# Mutating a minibinder against an HPr family phosphocarrier protein

A leucine on one of the target's helices sat at the centre of the binding site, flanked by the first and third helices of a 74-residue minibinder. The target was an HPr family phosphocarrier protein from Planctomycetia. All structures and binding changes described here were predicted by computation, and none was checked by measurement.

Target sequence: MTELVQTVRREVTLTIENGLHLQPISQIVRCAQSFAAAVTVLHGGKRADAKSAFDLMLLGAECGARMTVEASGADASAALAAIEALFESGFGSLEAAGH

Starting binder: SPEISMLEAIEFIVNNILKSMPGDQQKAVREAYKKAKEKIKKKGGNEETELEVYRILKKIVEDYLKKRKKKKED

Folding the sequences together gives this model.
């Protein structure tokens, strides 16, 4: 039986007024590192390992950015859901561009 | 549950970034981290201070990427 690697993906929107600065980056990395899955964030033709603050800083994502999160591995669906929840909550910040 | 403090978030990110950089570039990041700790002690762990630290670290990361690309072309 041939096992295929499946990638799950979701669209997210960055709602934080100051973009992907240190606080949201630290939350993404910590969250992604708690899962075995490989997690990738895509924006503007760039790919970032969600377990790498280095990669995430280079994305240059600003408020309003529509991004794709991809995950693969045994816990990929759980990892994706957790990352999506961070974006939906605005990383617990009031700086989220509400309205 | 424990709260993520500004200093803990910065320390975590610095340690994570260092894994992606060679030793000669790590000095700049470690120096920026030392200065960030001093800045937080003086000005507090507010959003303005966090953004200042973010801009410094981001520039270091961007400068390293430029050096890596230029080195490959030589």
């Amino acid at each position: 039986m041939t096992e295929l690697v499946q990638t799950v993906r979701r669209e997210v929107t960055l709602t934080i007024e100051n973009g992907l600065h240190l606080q949201p980056i630290s939350q993404i990395v910590r969250c992604a590192q708690s899962f075995a899955a490989a997690v990738t964030v895509l924006h503007g033709g760039k790919r970032a390992d969600a377990k790498s603050a280095f990669d995430l800083m280079l994305l240059g994502a600003e408020c309003g950015a529509r991004m794709t999160v991809e995950a693969s591995g045994a816990d990929a669906s759980a990892a994706l859901a957790a990352i999506e929840a961070l974006f939906e909550s605005g990383f617990g910040s009031l700086e989220a561009a509400g309205h | 549950s424990p709260e993520i403090s500004m200093l803990e978030a910065i320390e975590f990110i610095v340690n994570n970034i260092l894994k992606s950089m060679p030793g000669d570039q790590q000095k700049a990041v470690r120096e920026a981290y030392k200065k960030a700790k001093e800045k937080i002690k003086k000005k507090g762990g507010n959003e303005e201070t966090e953004l200042e630290v973010y801009r410094i670290l981001k520039k270091i990361v961007e400068d390293y990427l430029k050096k890596r690309k230029k080195k490959k072309e030589d």

That leucine, L22, met binder I13, E50, V53, Y54 and L57. The hydrophobic surface continued across target F54, M57 and L58, while binder N16, E50 and Y54 hydrogen-bonded to the target's backbone. Each variant was built from the running best, initially this starting design.

## I4->E and L18->E

The I4->E, L18->E variant showed essentially unchanged predicted binding. Both mutations put a charge in place of a hydrophobic side chain on binder helix 1. Neither position had a steady contact with the target before or after, which probably explained the indifference. Neither mutation was kept.

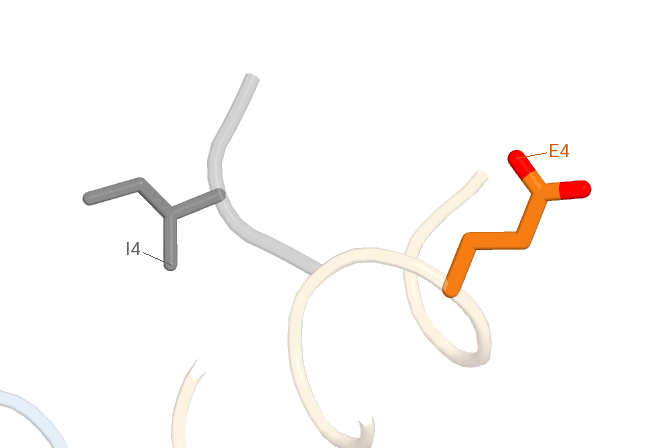
I4->E, with the old binder laid onto the new pose, the old side chain gray and the new one orange; target residues, blue elsewhere, are too distant to be drawn. Dashes in these pictures mark polar contacts in a single prediction; a bond that most other predictions lack is treated as absent in the text.

## I13->W, Y54->W and L65->A

This variant gave a large predicted affinity loss and was dropped. Binder W13 traded target S26 for M57, and binder W54 lacked the tyrosine's hydrogen bond to the backbone of target L20. Binder A65 still reached target L58, but binder I17, V53 and V61 each lost hydrophobic contact. Although new contacts formed elsewhere, two bulky indole rings may have disturbed the fit.

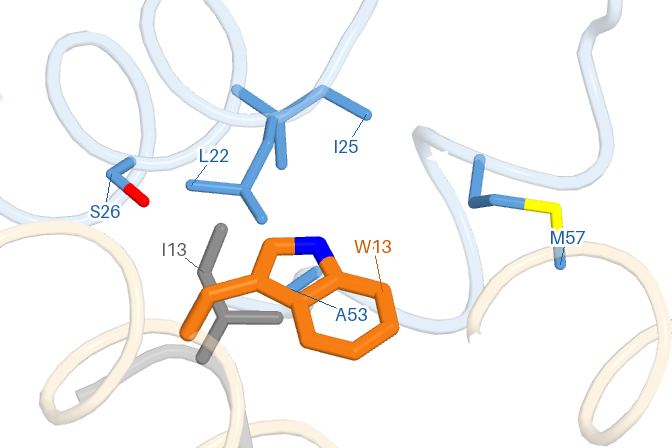
I13->W among target L22, I25, S26, A53 and M57.

## F12->Q and K58->L

Relative to the running best, predicted binding deteriorated sharply, and the pair was discarded. Binder F12 had covered target S26, V29 and R30, whereas binder K58 had only grazed target M57 and G60. Losing the aromatic ring was a plausible cause, but the variant could not be placed reliably on the target, so its contacts were unknown.

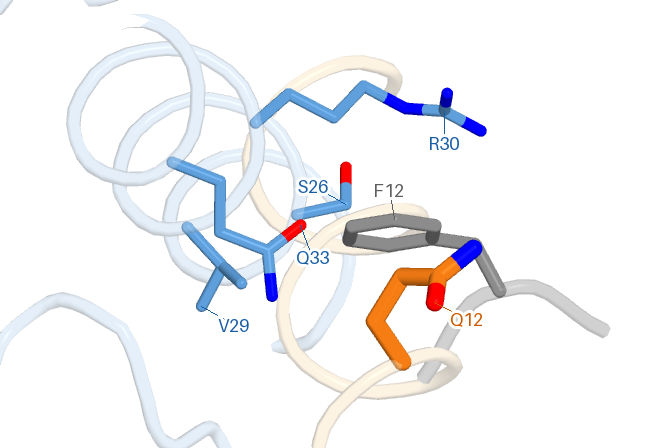
F12->Q, laid onto the earlier design's pose, beside target S26, V29, R30 and Q33.

## N16->Q, L51->R and L57->A

These mutations were predicted to make a far poorer binder and were not kept. Binder N16 had hydrogen-bonded to the backbone of target K51 and A53. On binder helix 3, L51 had rested against target N18 and H21, and L57 against target L22 and M57. No dependable pose emerged, so the longer amide, the new charge and the shortened hydrophobic side chain all remained suspects.

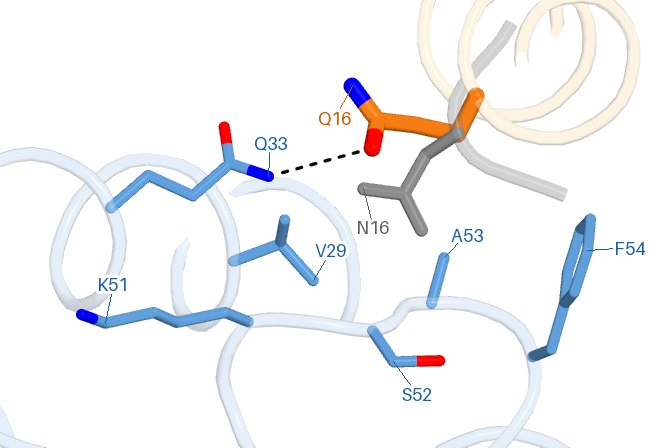
N16->Q near target K51, S52, A53 and F54.

## S5->A, E8->R and L57->Y

In the prediction, this set made the design bind much worse, and it was dropped. Binder S5 and E8 had been marginal, and their replacements made no steady contact. More tellingly, binder Y57 lost the leucine's hold on target L22 and M57, while binder I13 parted from target L22 and binder I17 from target F54. Tyrosine probably did not fit the space that leucine had filled.

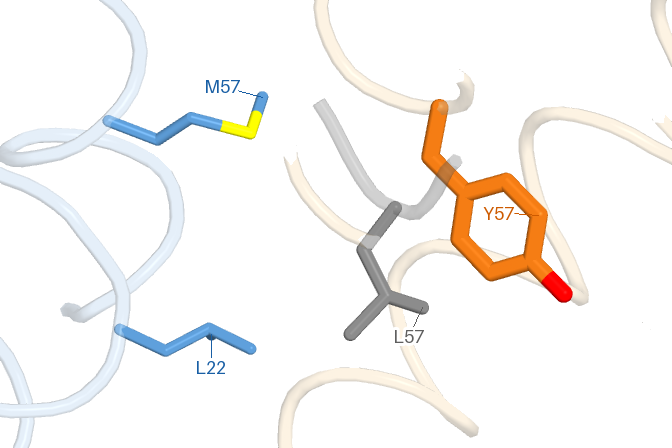
L57->Y beside target L22 and M57.

## A9->V, N16->T and V53->A

This variant showed poorer predicted binding and was set aside. Binder V9 gained packing against target L22 and Q23, but the alanine at binder position 53 only brushed that leucine. Binder T16 lost the hydrogen bonds to the backbone of target K51 and A53, perhaps because threonine lacks asparagine's reach and amide group. The added packing apparently did not cover these losses.

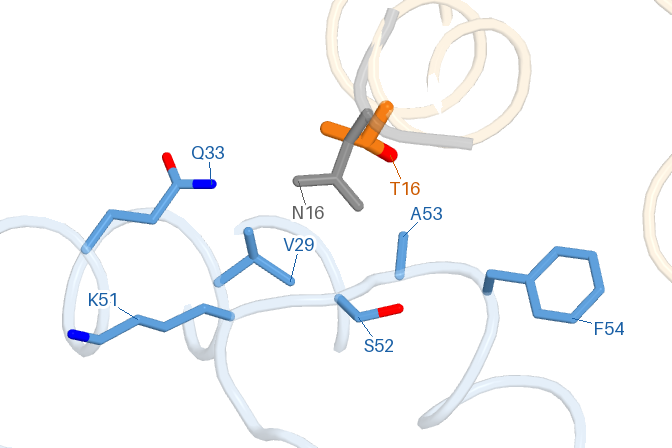
N16->T near target K51, S52, A53 and F54.

## I13->L and N16->D

The pair brought a large loss of predicted affinity and was not kept. Binder L13 touched target M57 but let go of I25 and S26. Binder D16 bonded to the backbone of target A53 but no longer to that of K51; aspartate accepts hydrogen bonds but, unlike asparagine, normally cannot donate them from its side chain. Binder E50 also lost its bond to target Q23, suggesting that these conservative-looking swaps had shifted the wider interface.

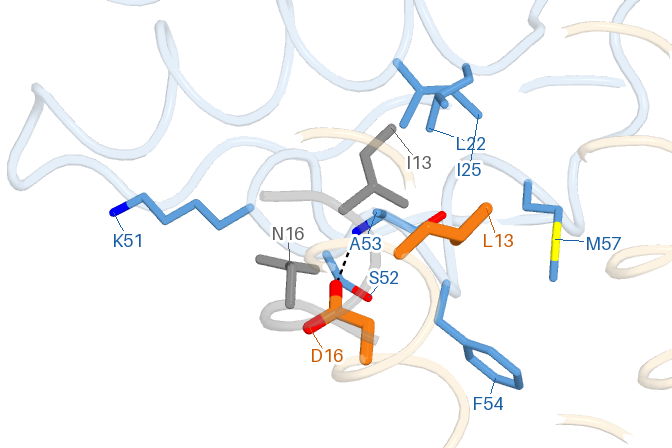
I13->L and N16->D with target L22, I25, K51, A53 and M57.

## A9->D and Y54->H

Relative to the running best, predicted binding improved. Binder A9 had scarcely reached the target, whereas D9 hydrogen-bonded to target S26 and formed a salt bridge with R30. Binder H54 stayed against target H21 and L22 but gave up the backbone bond to L20. The new polar contacts seemed the likelier source of the gain, though neither mutation was tested alone. Both entered the running best.

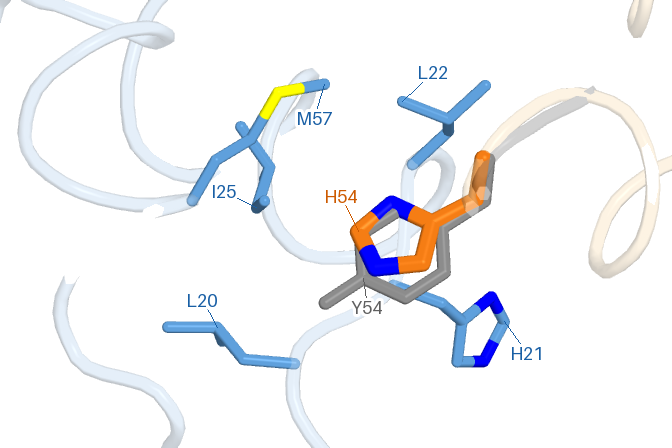
Y54->H among target L20, H21, L22, I25 and M57.

## D9->E, E47->D and L57->E

This design was expected to be a far poorer binder than the running best and was discarded. Binder E9, one methylene longer, lost both the hydrogen bond to target S26 and the salt bridge to R30. Binder D47 no longer reached target N18. Binder E57 bonded to the backbone of target L22, but it brought charge onto a hydrophobic patch, and binder E50 lost its own backbone bonds. Any of these could have contributed.

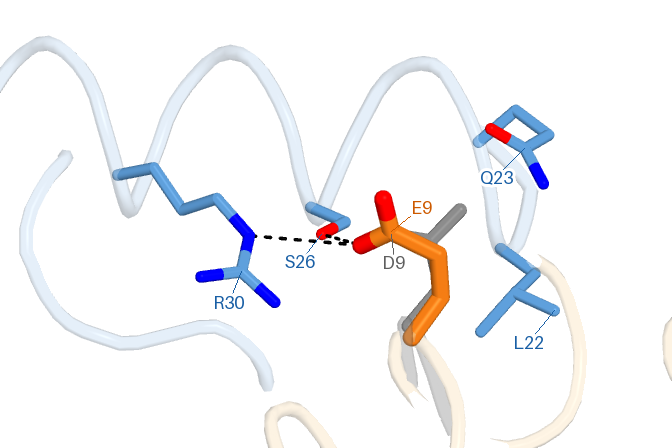
D9->E beside target L22, Q23, S26 and R30.

## L7->I and Y64->A

These mutations made little difference to modelled binding and were not carried forward. Binder position 7 had no steady contact in either form. Near the end of binder helix 3, A64 still touched target F54 as the tyrosine had, so a large ring appeared unnecessary there.

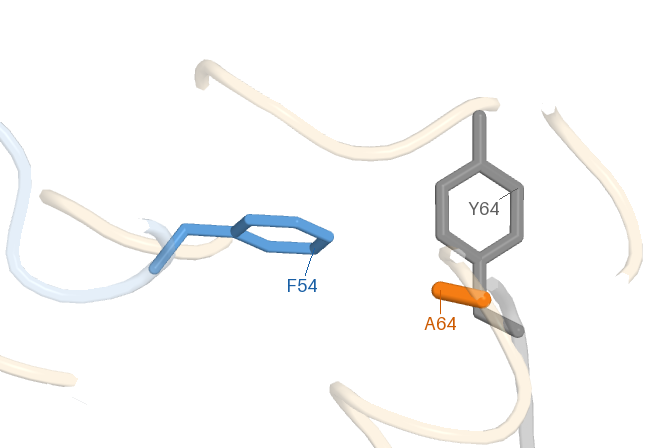
Y64->A beside target F54.

## E47->M, L51->M and E73->A

This variant showed about the same predicted binding, leaving the running best in place. Binder M47 gave up a hydrogen bond to target N18 for packing against N18 and H21, and it removed a negative charge near target E95. Those effects may have cancelled. Binder M51 kept the leucine's partners, and binder position 73 stayed out of the interface.

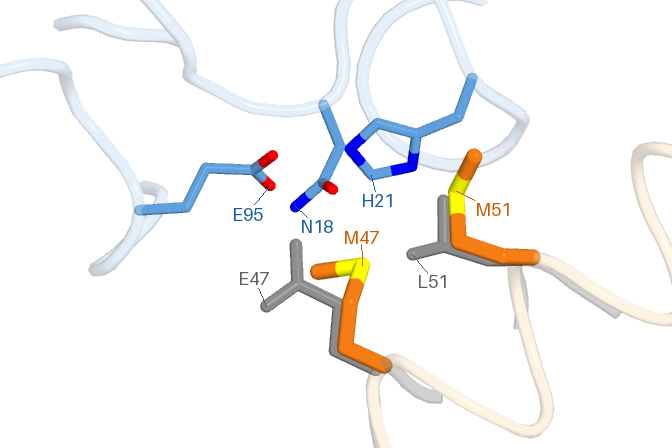
E47->M and L51->M with target N18, H21 and E95.

## H54->L and E62->L

The result was a predicted affinity loss, and the pair was dropped. Binder L54 kept target H21 and L22 and added M57, while binder L62 settled against target L58. Other packing appeared too, although binder L57 lost target L22. That loss may have mattered, but the contacts did not clearly explain the outcome.

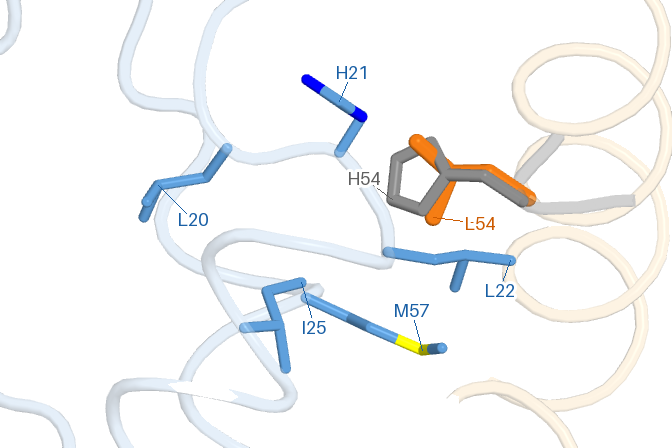
H54->L among target L20, H21, L22, I25 and M57.

## S5->E and S20->K

Relative to the running best, computed binding stayed about level, and neither mutation was kept. Binder position 5 had no steady partner before or after. Binder K20 preserved the serine's contact with target F54 and added a salt bridge to D55. Ion pairs at an interface's edge often yield little because water competes for both charges, which may have applied here.

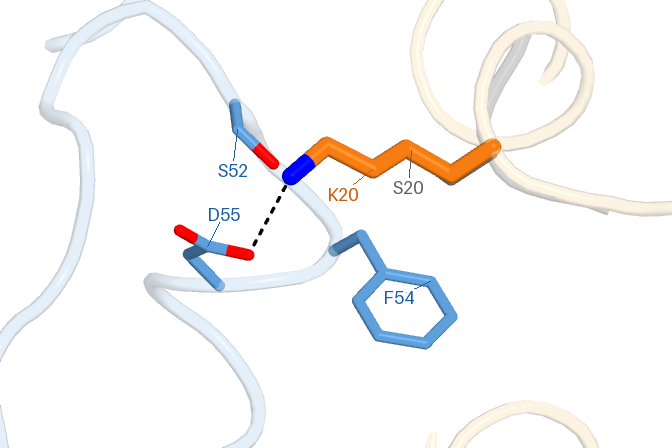
S20->K beside target S52, F54 and D55.

## F12->L and E47->H

This design was predicted to be on par with the running best and did not replace it. Binder L12 lost target S26 but still lay against V29 and R30, suggesting that a hydrophobic side chain sufficed without being aromatic. Binder H47 kept the hydrogen bond to target N18 and removed the like charge near E95, with no evident net benefit.

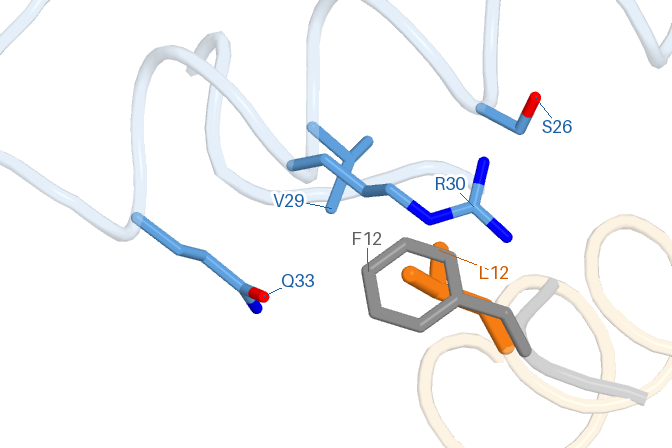
F12->L beside target S26, V29, R30 and Q33.

## E8->M, N16->R and E50->K

These mutations made the design bind far worse in the prediction and were discarded. Binder position 8 kept its hydrogen bond to target R30, made through the binder's backbone. Binder R16 bonded to target Q33 in place of the backbone of K51 and A53. Binder K50 only skimmed target H21, L22 and Q23, where glutamate had hydrogen-bonded. Both polar anchors were gone, which probably accounted for the loss.

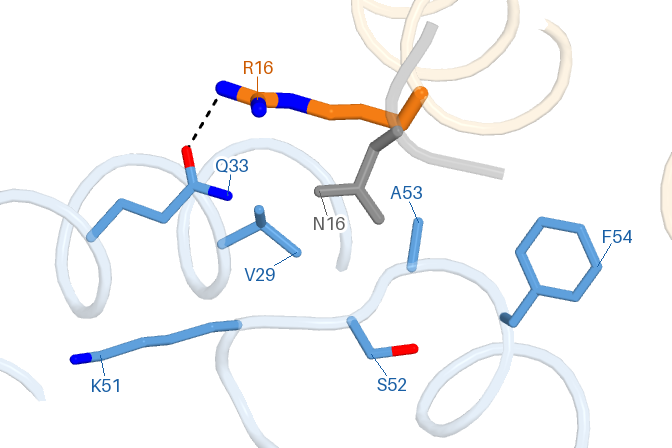
N16->R with target Q33, K51, S52 and A53.

## I17->T and E50->L

This variant showed poorer predicted binding and was not kept. Binder T17 retained target F54 and M57 but lost A53. Binder L50 still touched target L22, yet a hydrocarbon side chain could not replace glutamate's hydrogen bonds. Binder L57 also slipped off target M57, so both polar and hydrophobic losses may have counted.

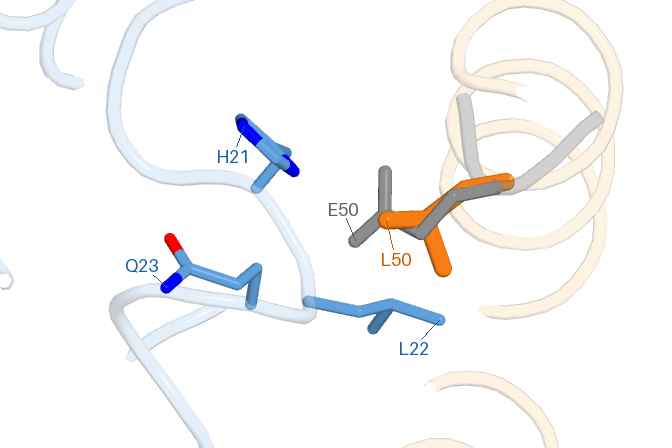
E50->L beside target H21, L22 and Q23.

## E50->Q, L57->R and L65->I

This set led to a large predicted affinity loss and was dropped. Binder Q50 made no steady contact despite resembling glutamate in shape, and binder I65 lost target L58. Binder R57 kept target M57 and bonded to the backbone of L20, but left L22. With binder E47 and L51 also releasing target N18, the early part of helix 3 seemed to have loosened.

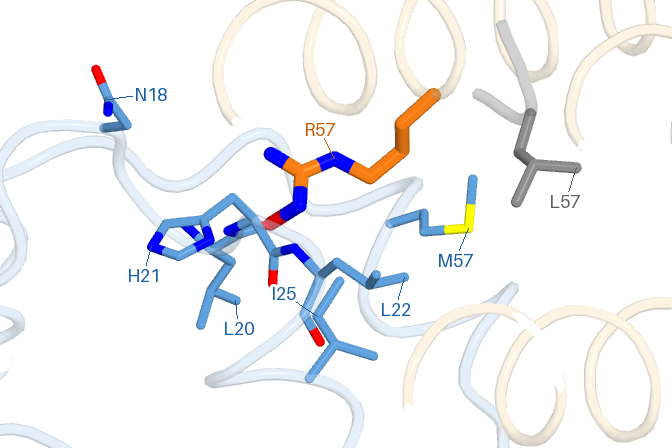
L57->R among target N18, L20, H21, L22 and M57.

## I13->V, A28->P and E47->M

Relative to the running best, predicted binding improved, and all three mutations were kept. Binder V13 held target L22 and S26 while giving up I25 and A53, and binder H54 and K58 now reached target M57. The smaller valine may have let helix 3 settle closer. Binder M47 lay against target H21, losing both the bond to N18 and the like charge near E95. P28, in binder helix 2, made no steady contact. E47->M had earlier been part of a neutral variant, but no comparison isolated the source of this gain.

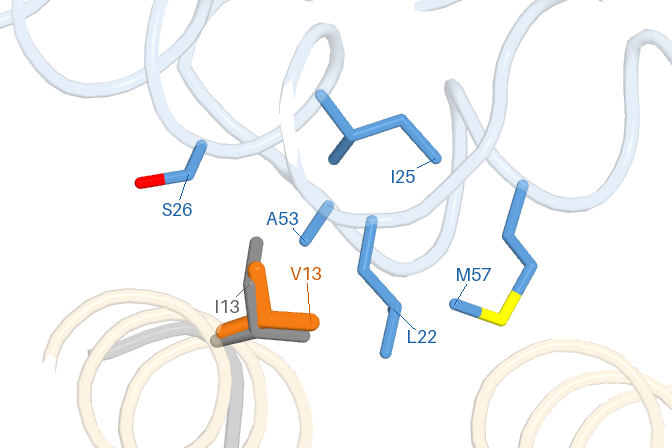
I13->V among target L22, I25, S26, A53 and M57.

## The final design

The overall best carried A9->D, I13->V, A28->P, E47->M and Y54->H. It was predicted to bind better than the start, with a confidently modelled interface.

Final binder: SPEISMLEDIEFVVNNILKSMPGDQQKPVREAYKKAKEKIKKKGGNMETELEVHRILKKIVEDYLKKRKKKKED

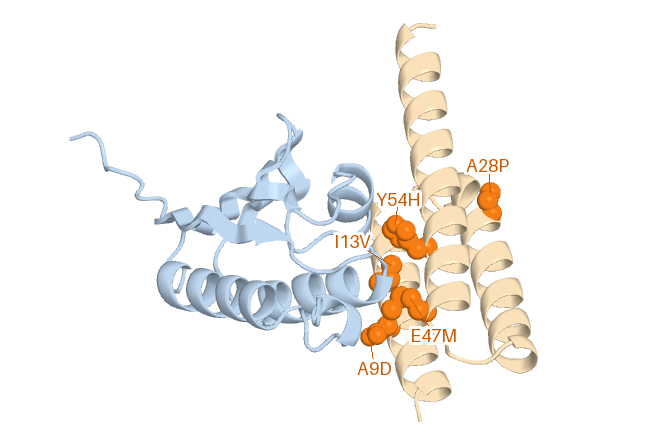
The final complex, with the target pale blue, the binder pale orange and the side chains that differ from the start as orange spheres.

## What this target wants from a binder

Every variant combined mutations, so preferences at single positions remained inferences. The predictions favored a compact hydrophobic core over target L22 and M57, with valine or isoleucine at binder position 13 and leucine at 57, next to histidine or tyrosine at 54. Binder I17, M21, V61 and L65 extended this cover over target F54 and L58.

Around the core, they favored polar side chains of particular length and charge. These were binder D9 for target S26 and R30, binder N16 for the backbone of target K51 and A53, and binder E50 for target H21 and the backbone of L22 and Q23. Every variant that replaced one of them lost predicted affinity.

The predictions tolerated leucine at binder position 12, lysine at 20, methionine or histidine at 47, methionine at 51 and alanine at 64. They argued against tryptophan or leucine at 13 and 54, and against a tiny, aromatic or charged residue at 57.